Tuning a nanobody against an HTH cro/C1-type domain-containing protein

Target, an HTH cro/C1-type domain-containing protein: MAKRPVPKYDFKAFGAAIKAARTGRKESRKKVSDEMFISPRYLANIENKGQHPSLQIFFELMLRYNISVDQFLLDTPAAKDTKRRQLDALLDGMSDTGIRIVTATAKEISEVEKEGE

Starting nanobody, numbered sequentially: QVQLQESGGGLVQAGGSLRLSCAASGRTISDIAMGWFRQAPGKEREFVTAIDYSGDFTNYADSVKGRFTISRDNAKNTAYLQMNSLKPEDTAVYYCAGRVDPTSGGGGPTAYWGQGTQVTVSS

Co-folded model of the target and the binder:
């Protein structure tokens, strides 16, 4: 309903991620905005001023730059390092059986590490 | 395959109005975002305006806000650009463009372009 409070989500973090991804691909703001059928100012406001994109543009930016909602909607204190990203890539390629084996191993390691605390 | 054909361009005096049309074929415009771009001699093509496939989101370049209005008629499968209070700096070839929503999947081209129509605004 229109009476809900304004969302608390920080679109500045989303905008910074978009800007970093775009500049990392060496894409101009004009190129991206033209391809998405938005003005360069609209994209700049999203990137630099935390402007709420429309829902459609939000999803399109996430798809374009392979960004998951978890990065800024969930308060995740641990940042992934290189080894964690490499592990995630391996897990993505595993069968259900492989995931079960890795999970069982991870649980055993976790129990051992709790004892040594 | 989407094909786009612009019409309505021409010569008009400053302060005047024109309405451009973009007839789409091969796909209903309810499935695509429609937009207008323009290119003046010696300049890069620039975004003018767009309307998404739902009609809920429109976006305008700062230089045309308040003077230009995008609309569409799904029954005629046509998008329109109403241009009012025209200025000599609006002189350009105007291109209609269509864009398929990339979130719906598919690996083909995401954008289609018309051949362009000349708009000349005399001082």
């Amino acid at each position: 309903m229109a009476k809900r409070p304004v969302p608390k989500y920080d679109f500045k973090a989303f905008g910074a991620a978009i800007k970093a991804a775009r500049t990392g691909r060496k894409e101009s703001r004009k190129k991206v905005s033209d391809e998405m059928f938005i003005s360069p100012r609209y994209l700049a406001n999203i990137e630099n001023k935390g402007q709420h994109p429309s829902l459609q543009i939000f999803f399109e930016l996430m798809l374009r730059y392979n960004i998951s909602v978890d990065q800024f909607l969930l308060d995740t204190p641990a940042a992934k390092d290189t080894k964690r990203r490499q592990l995630d890539a391996l897990l993505d390629g595993m069968s259900d059986t492989g995931i079960r084996i890795v999970t069982a191993t991870a649980k055993e390691i976790s129990e051992v590490e709790k004892e040594g605390e | 395959q989407v094909q786009l054909q612009e019409s309505g361009g021409g010569l008009v005096q400053a302060g005047g109005s024109l309405r451009l049309s973009c007839a789409a074929s091969g796909r209903t415009i309810s499935d695509i975002a429609m937009g207008w771009f323009r290119q003046a001699p010696g300049k890069e093509r620039e975004f003018v305006t767009a309307i998404d496939y739902s009609g809920d989101f429109t976006n305008y370049a700062d230089s045309v806000k308040g003077r230009f209005t995008i609309s569409r008629d799904n029954a005629k499968n046509t998008a329109y650009l109403q241009m009012n209070s025209l200025k000599p700096e609006d002189t350009a070839v105007y291109y209609c463009a269509g864009r398929v929503d990339p979130t719906s999947g598919g690996g083909g081209p995401t954008a289609y372009w018309g051949q362009g129509t000349q708009v000349t605004v005399s001082s």

All structures and binding changes here are computed predictions, not measurements.

1. Were the binder to take on D101→S, P102→L and T103→I in CDR3, the predicted result would be better binding. D101 hydrogen-bonds to target Q56 but puts a negative charge beside target E60. Neutral S101 bonds to both, plausibly relieving repulsion. L102 lies against target R64 where proline met E60, and I103 extends threonine's contact with target F59 to E60 and L63. No swap can be credited alone, and all three enter the working design.

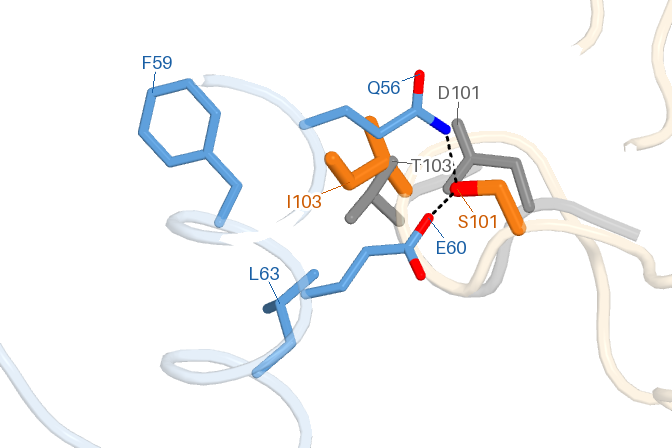
T103→I and D101→S, with old side chains gray, new ones orange, and target Q56, F59, E60 and L63 blue. Each close-up shows one of several predicted models, with close polar atoms joined by dashes; the text goes by what most predictions agree on, which may be fewer bonds.

2. In terms of predicted binding, G98→F with S101→N in CDR3 is a large step backward from the working design. F98 only grazes target F37, as glycine did, while N101 loses serine's hydrogen bonds to target Q56 and E60. Binder F57 also leaves target I38. A new backbone bond from binder L102 to target E60 apparently cannot compensate.

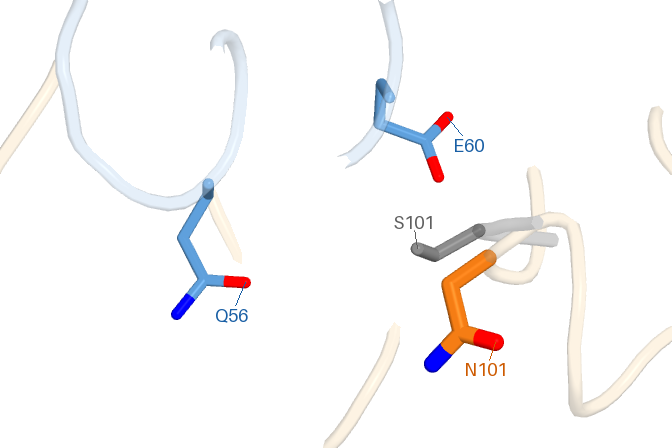
S101→N beside target Q56 and E60.

3. Expected effect on affinity of R99→H, S101→V and L102→I in CDR3: strongly detrimental. H99 replaces a salt bridge to target E60 with a hydrogen bond, V101 has no hydroxyl for serine's bonds, and I102 loses target R64. The pose shifts, separating framework F47 from target F37, I38 and S39. Weaker polar anchoring may unsettle the wider interface.

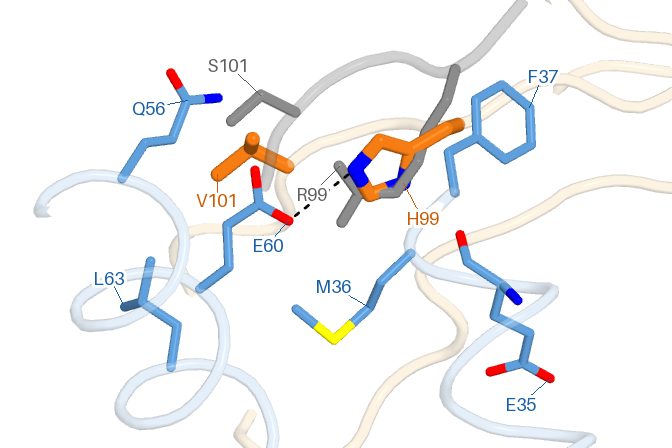
R99→H and S101→V among target E35, M36, F37, Q56 and E60.

4. This round logs A97→W and I103→K in CDR3. Predicted affinity: much worse. A97 rests against target F37, and I103 against target F59, E60 and L63. The variant cannot be placed reliably, so its contacts are unknown. Tryptophan may crowd the target's F37 ring, and lysine may suit the partly hydrophobic patch poorly.

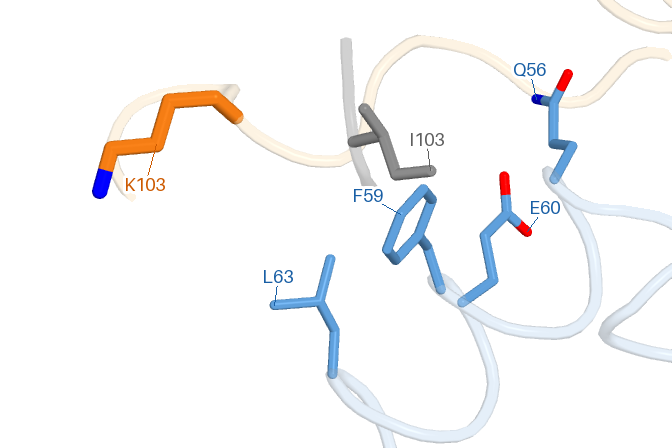
I103→K laid onto the earlier design's pose, near target F59, E60 and L63.

5. With L102→E, I103→V and G105→V installed in CDR3, the nanobody is expected to prove an inferior binder. E102 loses target R64, the shorter V103 keeps only target L63, and position 105 still finds no steady partner. Binder R99 gains a bond to the backbone of target M36, but binder S101 loses both of its hydrogen bonds, suggesting that they depend on the surrounding loop.

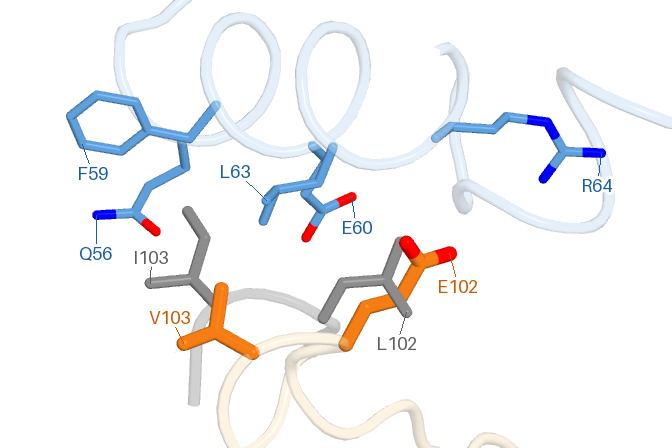
I103→V and L102→E near target F59, E60, L63 and R64.

6. With A33→L in CDR1 plus L102→R and G105→P in CDR3, modelled binding weakens. Like alanine, L33 merely brushes target F37, and P105 remains unengaged. R102 gives up leucine's contact with target R64, perhaps through charge repulsion. Binder R99 again gains a bond to the target M36 backbone, while binder S101 loses its bond to target E60.

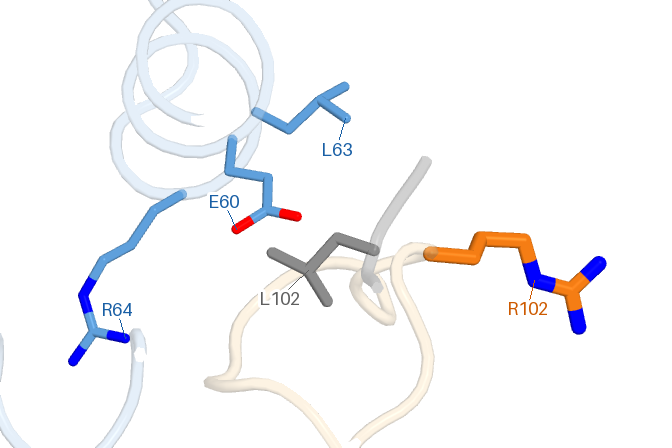
L102→R beside target E60, L63 and R64.

7. Were the binder to adopt A50→F in CDR2 with G98→I and L102→Y in CDR3, the predicted result would be a large loss of binding. Beforehand, A50 touches target F37, G98 skims it, and L102 meets target R64. No dependable pose emerges afterward. Enlarging two small residues may leave the target's ring too little room.

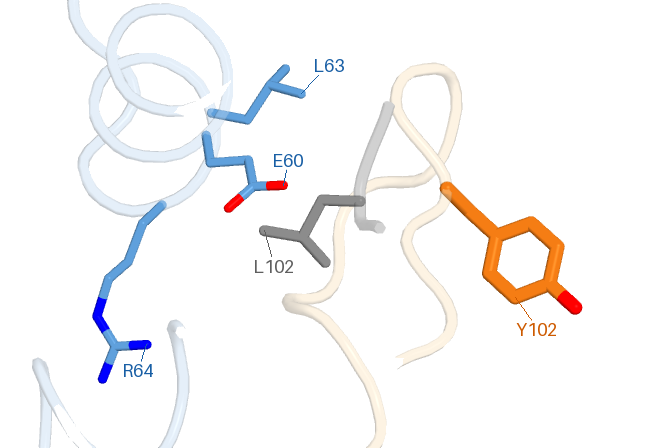
L102→Y beside target E60, L63 and R64.

8. For computed binding, Y53→R and N59→T in CDR2 with S101→T in CDR3 are a major setback. Y53 leans on target Q56, while N59 sits against target I38 and Y42 and hydrogen-bonds to both the backbone and side chain of target S39. Threonine's shorter reach might break that network, but the new pose is uncertain, and the other swaps could disturb contacts with target Q56.

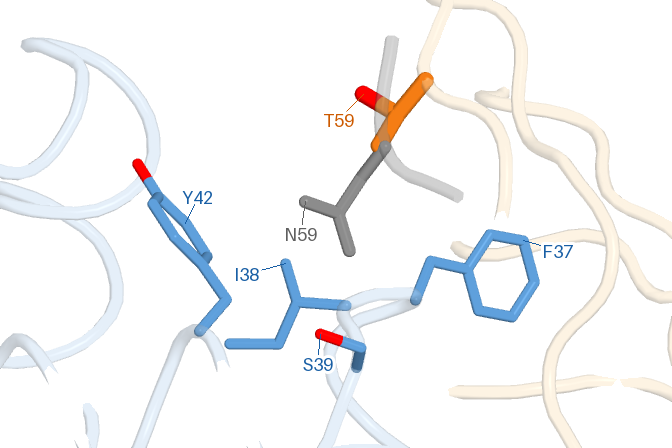
N59→T among target F37, I38, S39 and Y42.

9. Predicted effect on affinity of F57→I in CDR2 and S101→R in CDR3: severely detrimental. Binder F57 spans target I38, Y42, S54 and I57, a surface isoleucine may not cover. Arginine complements target E60 in charge but may be too long for serine's site. Without a trustworthy pose, both explanations remain tentative.

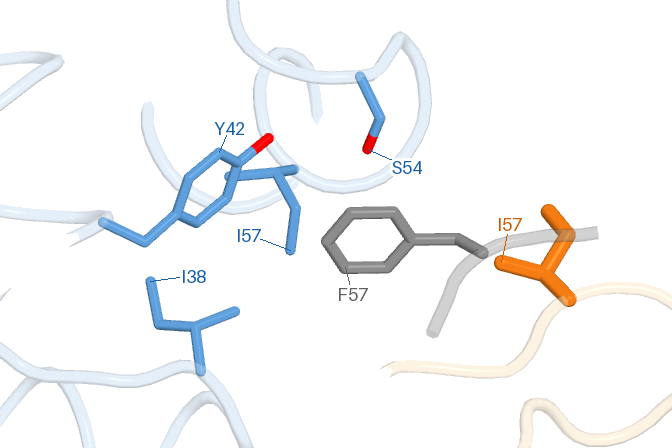
Binder F57→I among target I38, Y42, S54 and I57.

10. The swaps are G35→I in CDR1 and A50→L in CDR2. Modelled affinity: sharply worsened. Both original residues border target F37, glycine only lightly, and the variant has no reliable placement. Their smallness may be what accommodates the ring, so adding hydrophobic bulk need not improve a hydrophobic contact.

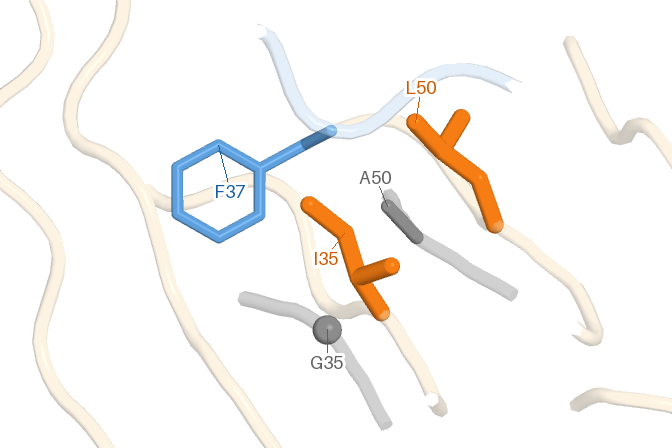
A50→L and G35→I around target F37.

11. With A50→T, Y53→I and N59→R installed in CDR2, the nanobody is predicted to be a far inferior binder. The original residues meet target F37, Q56 and the I38/S39/Y42 patch, respectively. The new contacts are unresolved, though long, charged arginine seems unlikely to reproduce asparagine's compact bonds to target S39.

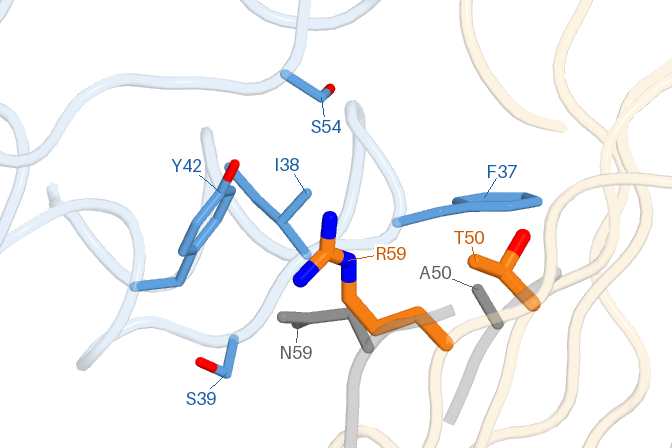
N59→R and A50→T near target F37, I38, S39 and Y42.

12. With A50→T and D52→R in CDR2 plus S101→L in CDR3, predicted binding weakens greatly. D52 has no steady contact to lose, but leucine cannot supply serine's bonds to target Q56 and E60, and threonine adds a branch beside target F37. The pose is too uncertain to show which matters.

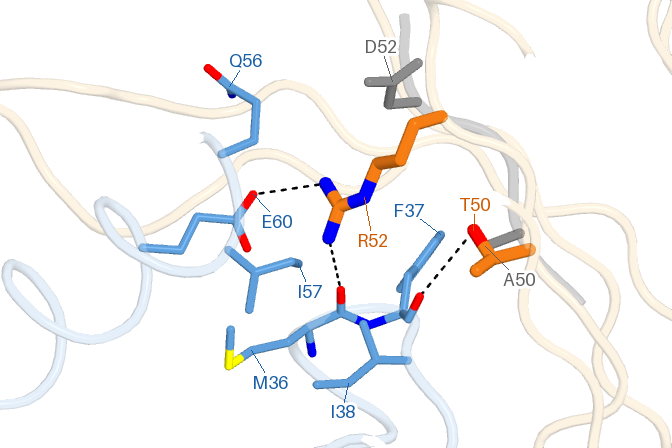
D52→R and A50→T near target F37, I38, Q56 and E60.

13. Were the binder to take on A33→V in CDR1 and G98→L in CDR3, a steep loss of binding would be expected. V33 contacts target F37 more fully than alanine, while L98 still only grazes it. Binder L102 and A111 gain contacts too. However, binder R99 loses its bond to the target E35 backbone, and binder S101 loses its bonds to target Q56 and E60. The extra packing seems a poor trade.

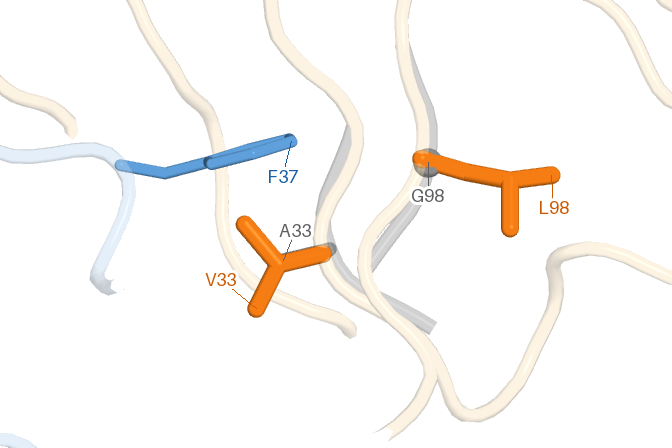
A33→V and G98→L around target F37.

14. In terms of modelled binding, G35→L in CDR1 with Y53→I in CDR2 is a long step backward. The swaps add bulk beside target F37 and remove the ring that meets target Q56. No convincing pose results, but crowding at binder position 35 would also fit round 10.

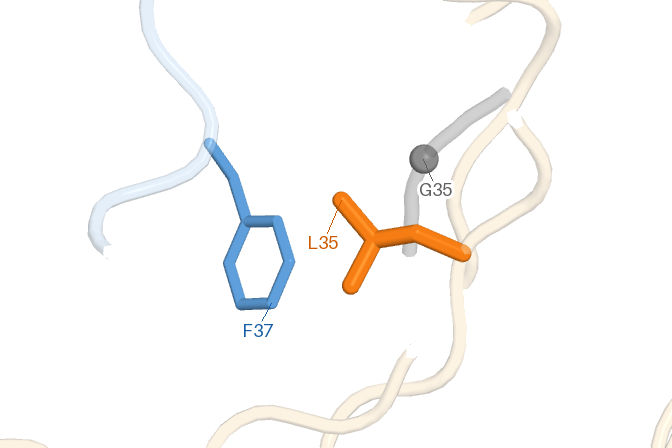
G35→L beside target F37.

15. Computed effect on affinity of A50→L and D52→W in CDR2: highly detrimental. A50 contacts target F37, D52 has no stable partner, and their replacements cannot be located with confidence. Every enlargement of A50 so far accompanies a large loss, which suggests a tight space, although none is tested alone.

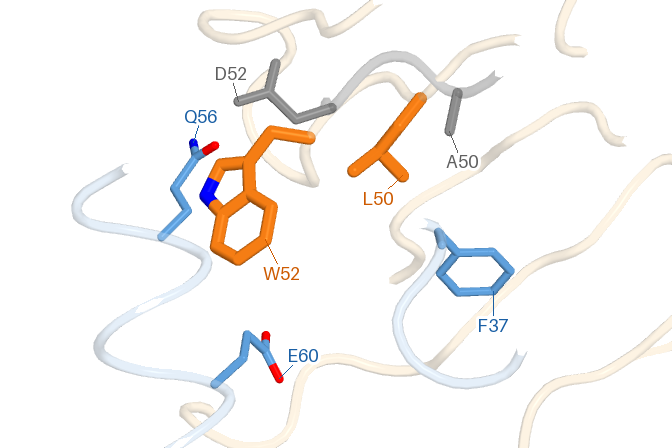
D52→W and A50→L near target F37, Q56 and E60.

16. This round logs F57→L in CDR2 with A97→L and I103→M in CDR3. Expected affinity: much worse. The originals touch the target's I38/Y42 patch, F37 and F59/L63 patch, respectively, and the variant's pose is unsettled. All three positions stay hydrophobic, so size and shape probably matter.

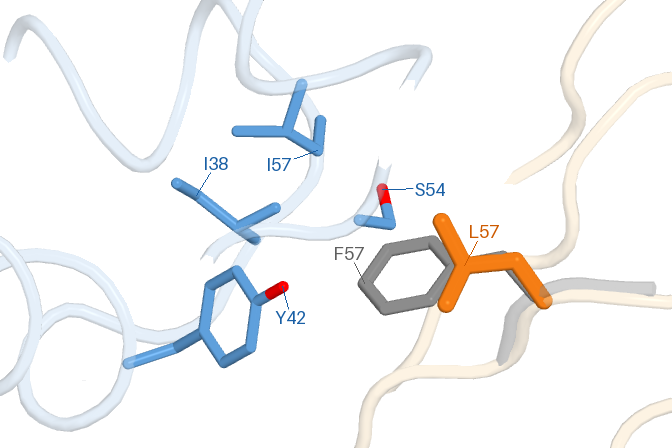
Binder F57→L laid onto the earlier design's pose, among target I38, Y42, S54 and I57.

17. With A33→Y in CDR1 and A111→I in CDR3 installed, the nanobody is predicted to prove a superior binder. Where A33 hardly reached target F37, Y33 lies against it and target Q56. I111 also meets target F37 from a previously unengaged position, and binder R99 gains a bond to the target M36 backbone. Together the swaps may enclose the ring more fully, and both join the working design.

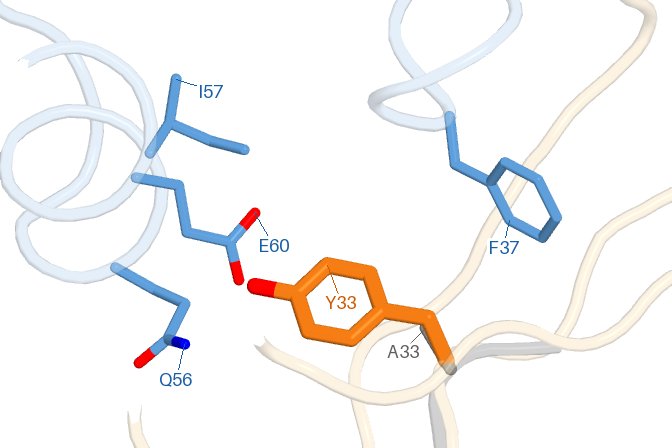
A33→Y near target F37, Q56, I57 and E60.

18. With Y33→F in CDR1 and S104→E in CDR3, predicted binding holds steady. F33 retains target F37 and Q56, suggesting that tyrosine's hydroxyl is dispensable, and position 104 remains unengaged. Binder P109 and I111 pick up target E35, while binder I103 loses target F59. Neither swap is kept.

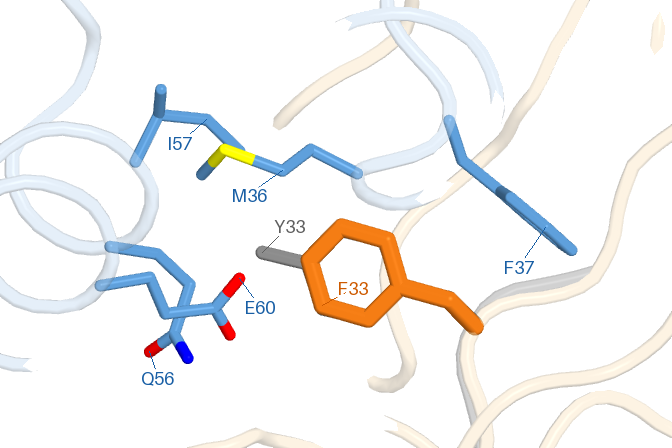
Y33→F near target F37, Q56 and I57.

19. Were the binder to adopt Y33→F in CDR1 with V100→P and G108→V in CDR3, essentially no change in binding would be predicted. F33 keeps tyrosine's contacts and adds target I57. Position 100 still lacks a steady partner, V108 only skims target E35 and R64, and binder L102 gains a backbone bond to target E60. The added contacts yield no clear benefit, and the working design stands.

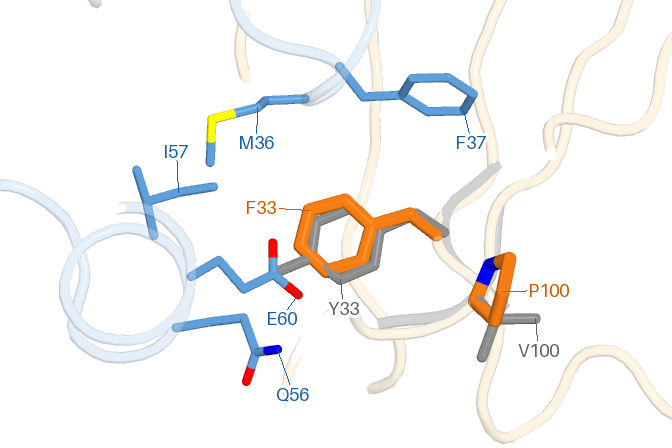
Y33→F and V100→P near target M36, F37, Q56, I57 and E60.

The best design overall comes from round 17 and carries A33→Y, D101→S, P102→L, T103→I and A111→I. It is predicted to bind better than the starting nanobody, with moderate confidence in its interface.

Final sequence: QVQLQESGGGLVQAGGSLRLSCAASGRTISDIYMGWFRQAPGKEREFVTAIDYSGDFTNYADSVKGRFTISRDNAKNTAYLQMNSLKPEDTAVYYCAGRVSLISGGGGPTIYWGQGTQVTVSS

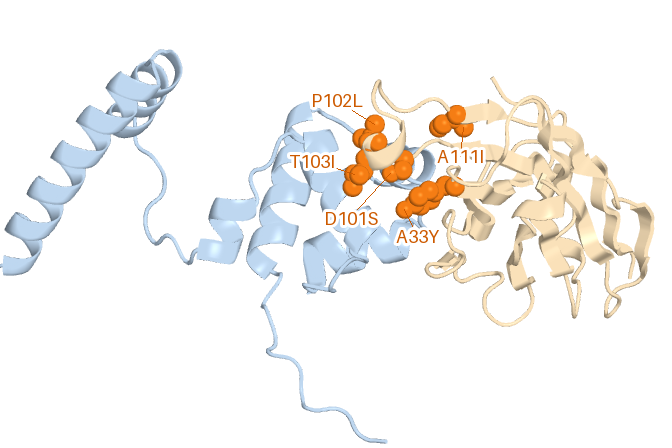
The final complex, with the target pale blue, the binder pale orange and side chains changed from the start as orange spheres.

The predictions favor a binder that surrounds target F37 without crowding it. That means an aromatic ring at binder position 33, paired with hydrophobic I111, and small residues at 35, 50, 97 and 98. Around target Q56 and E60, they favor binder R99 for its salt bridge and a small, neutral hydrogen-bonding residue, S101. Hydrophobic binder L102 and I103 meet target L63 and F59 in the final model.

They also favor keeping aromatic binder F57 against target I38 and Y42, and binder N59 bonded to target S39. The unchanged framework contributes packing through binder F37 and F47, plus salt bridges from binder E44 and D62 to target K30 and R41. Because the swaps come in groups, the cautions are inferences: avoid bulk at the four small positions, charge at 101 to 103, and changes that break serine's hydrogen bonds to target Q56 and E60.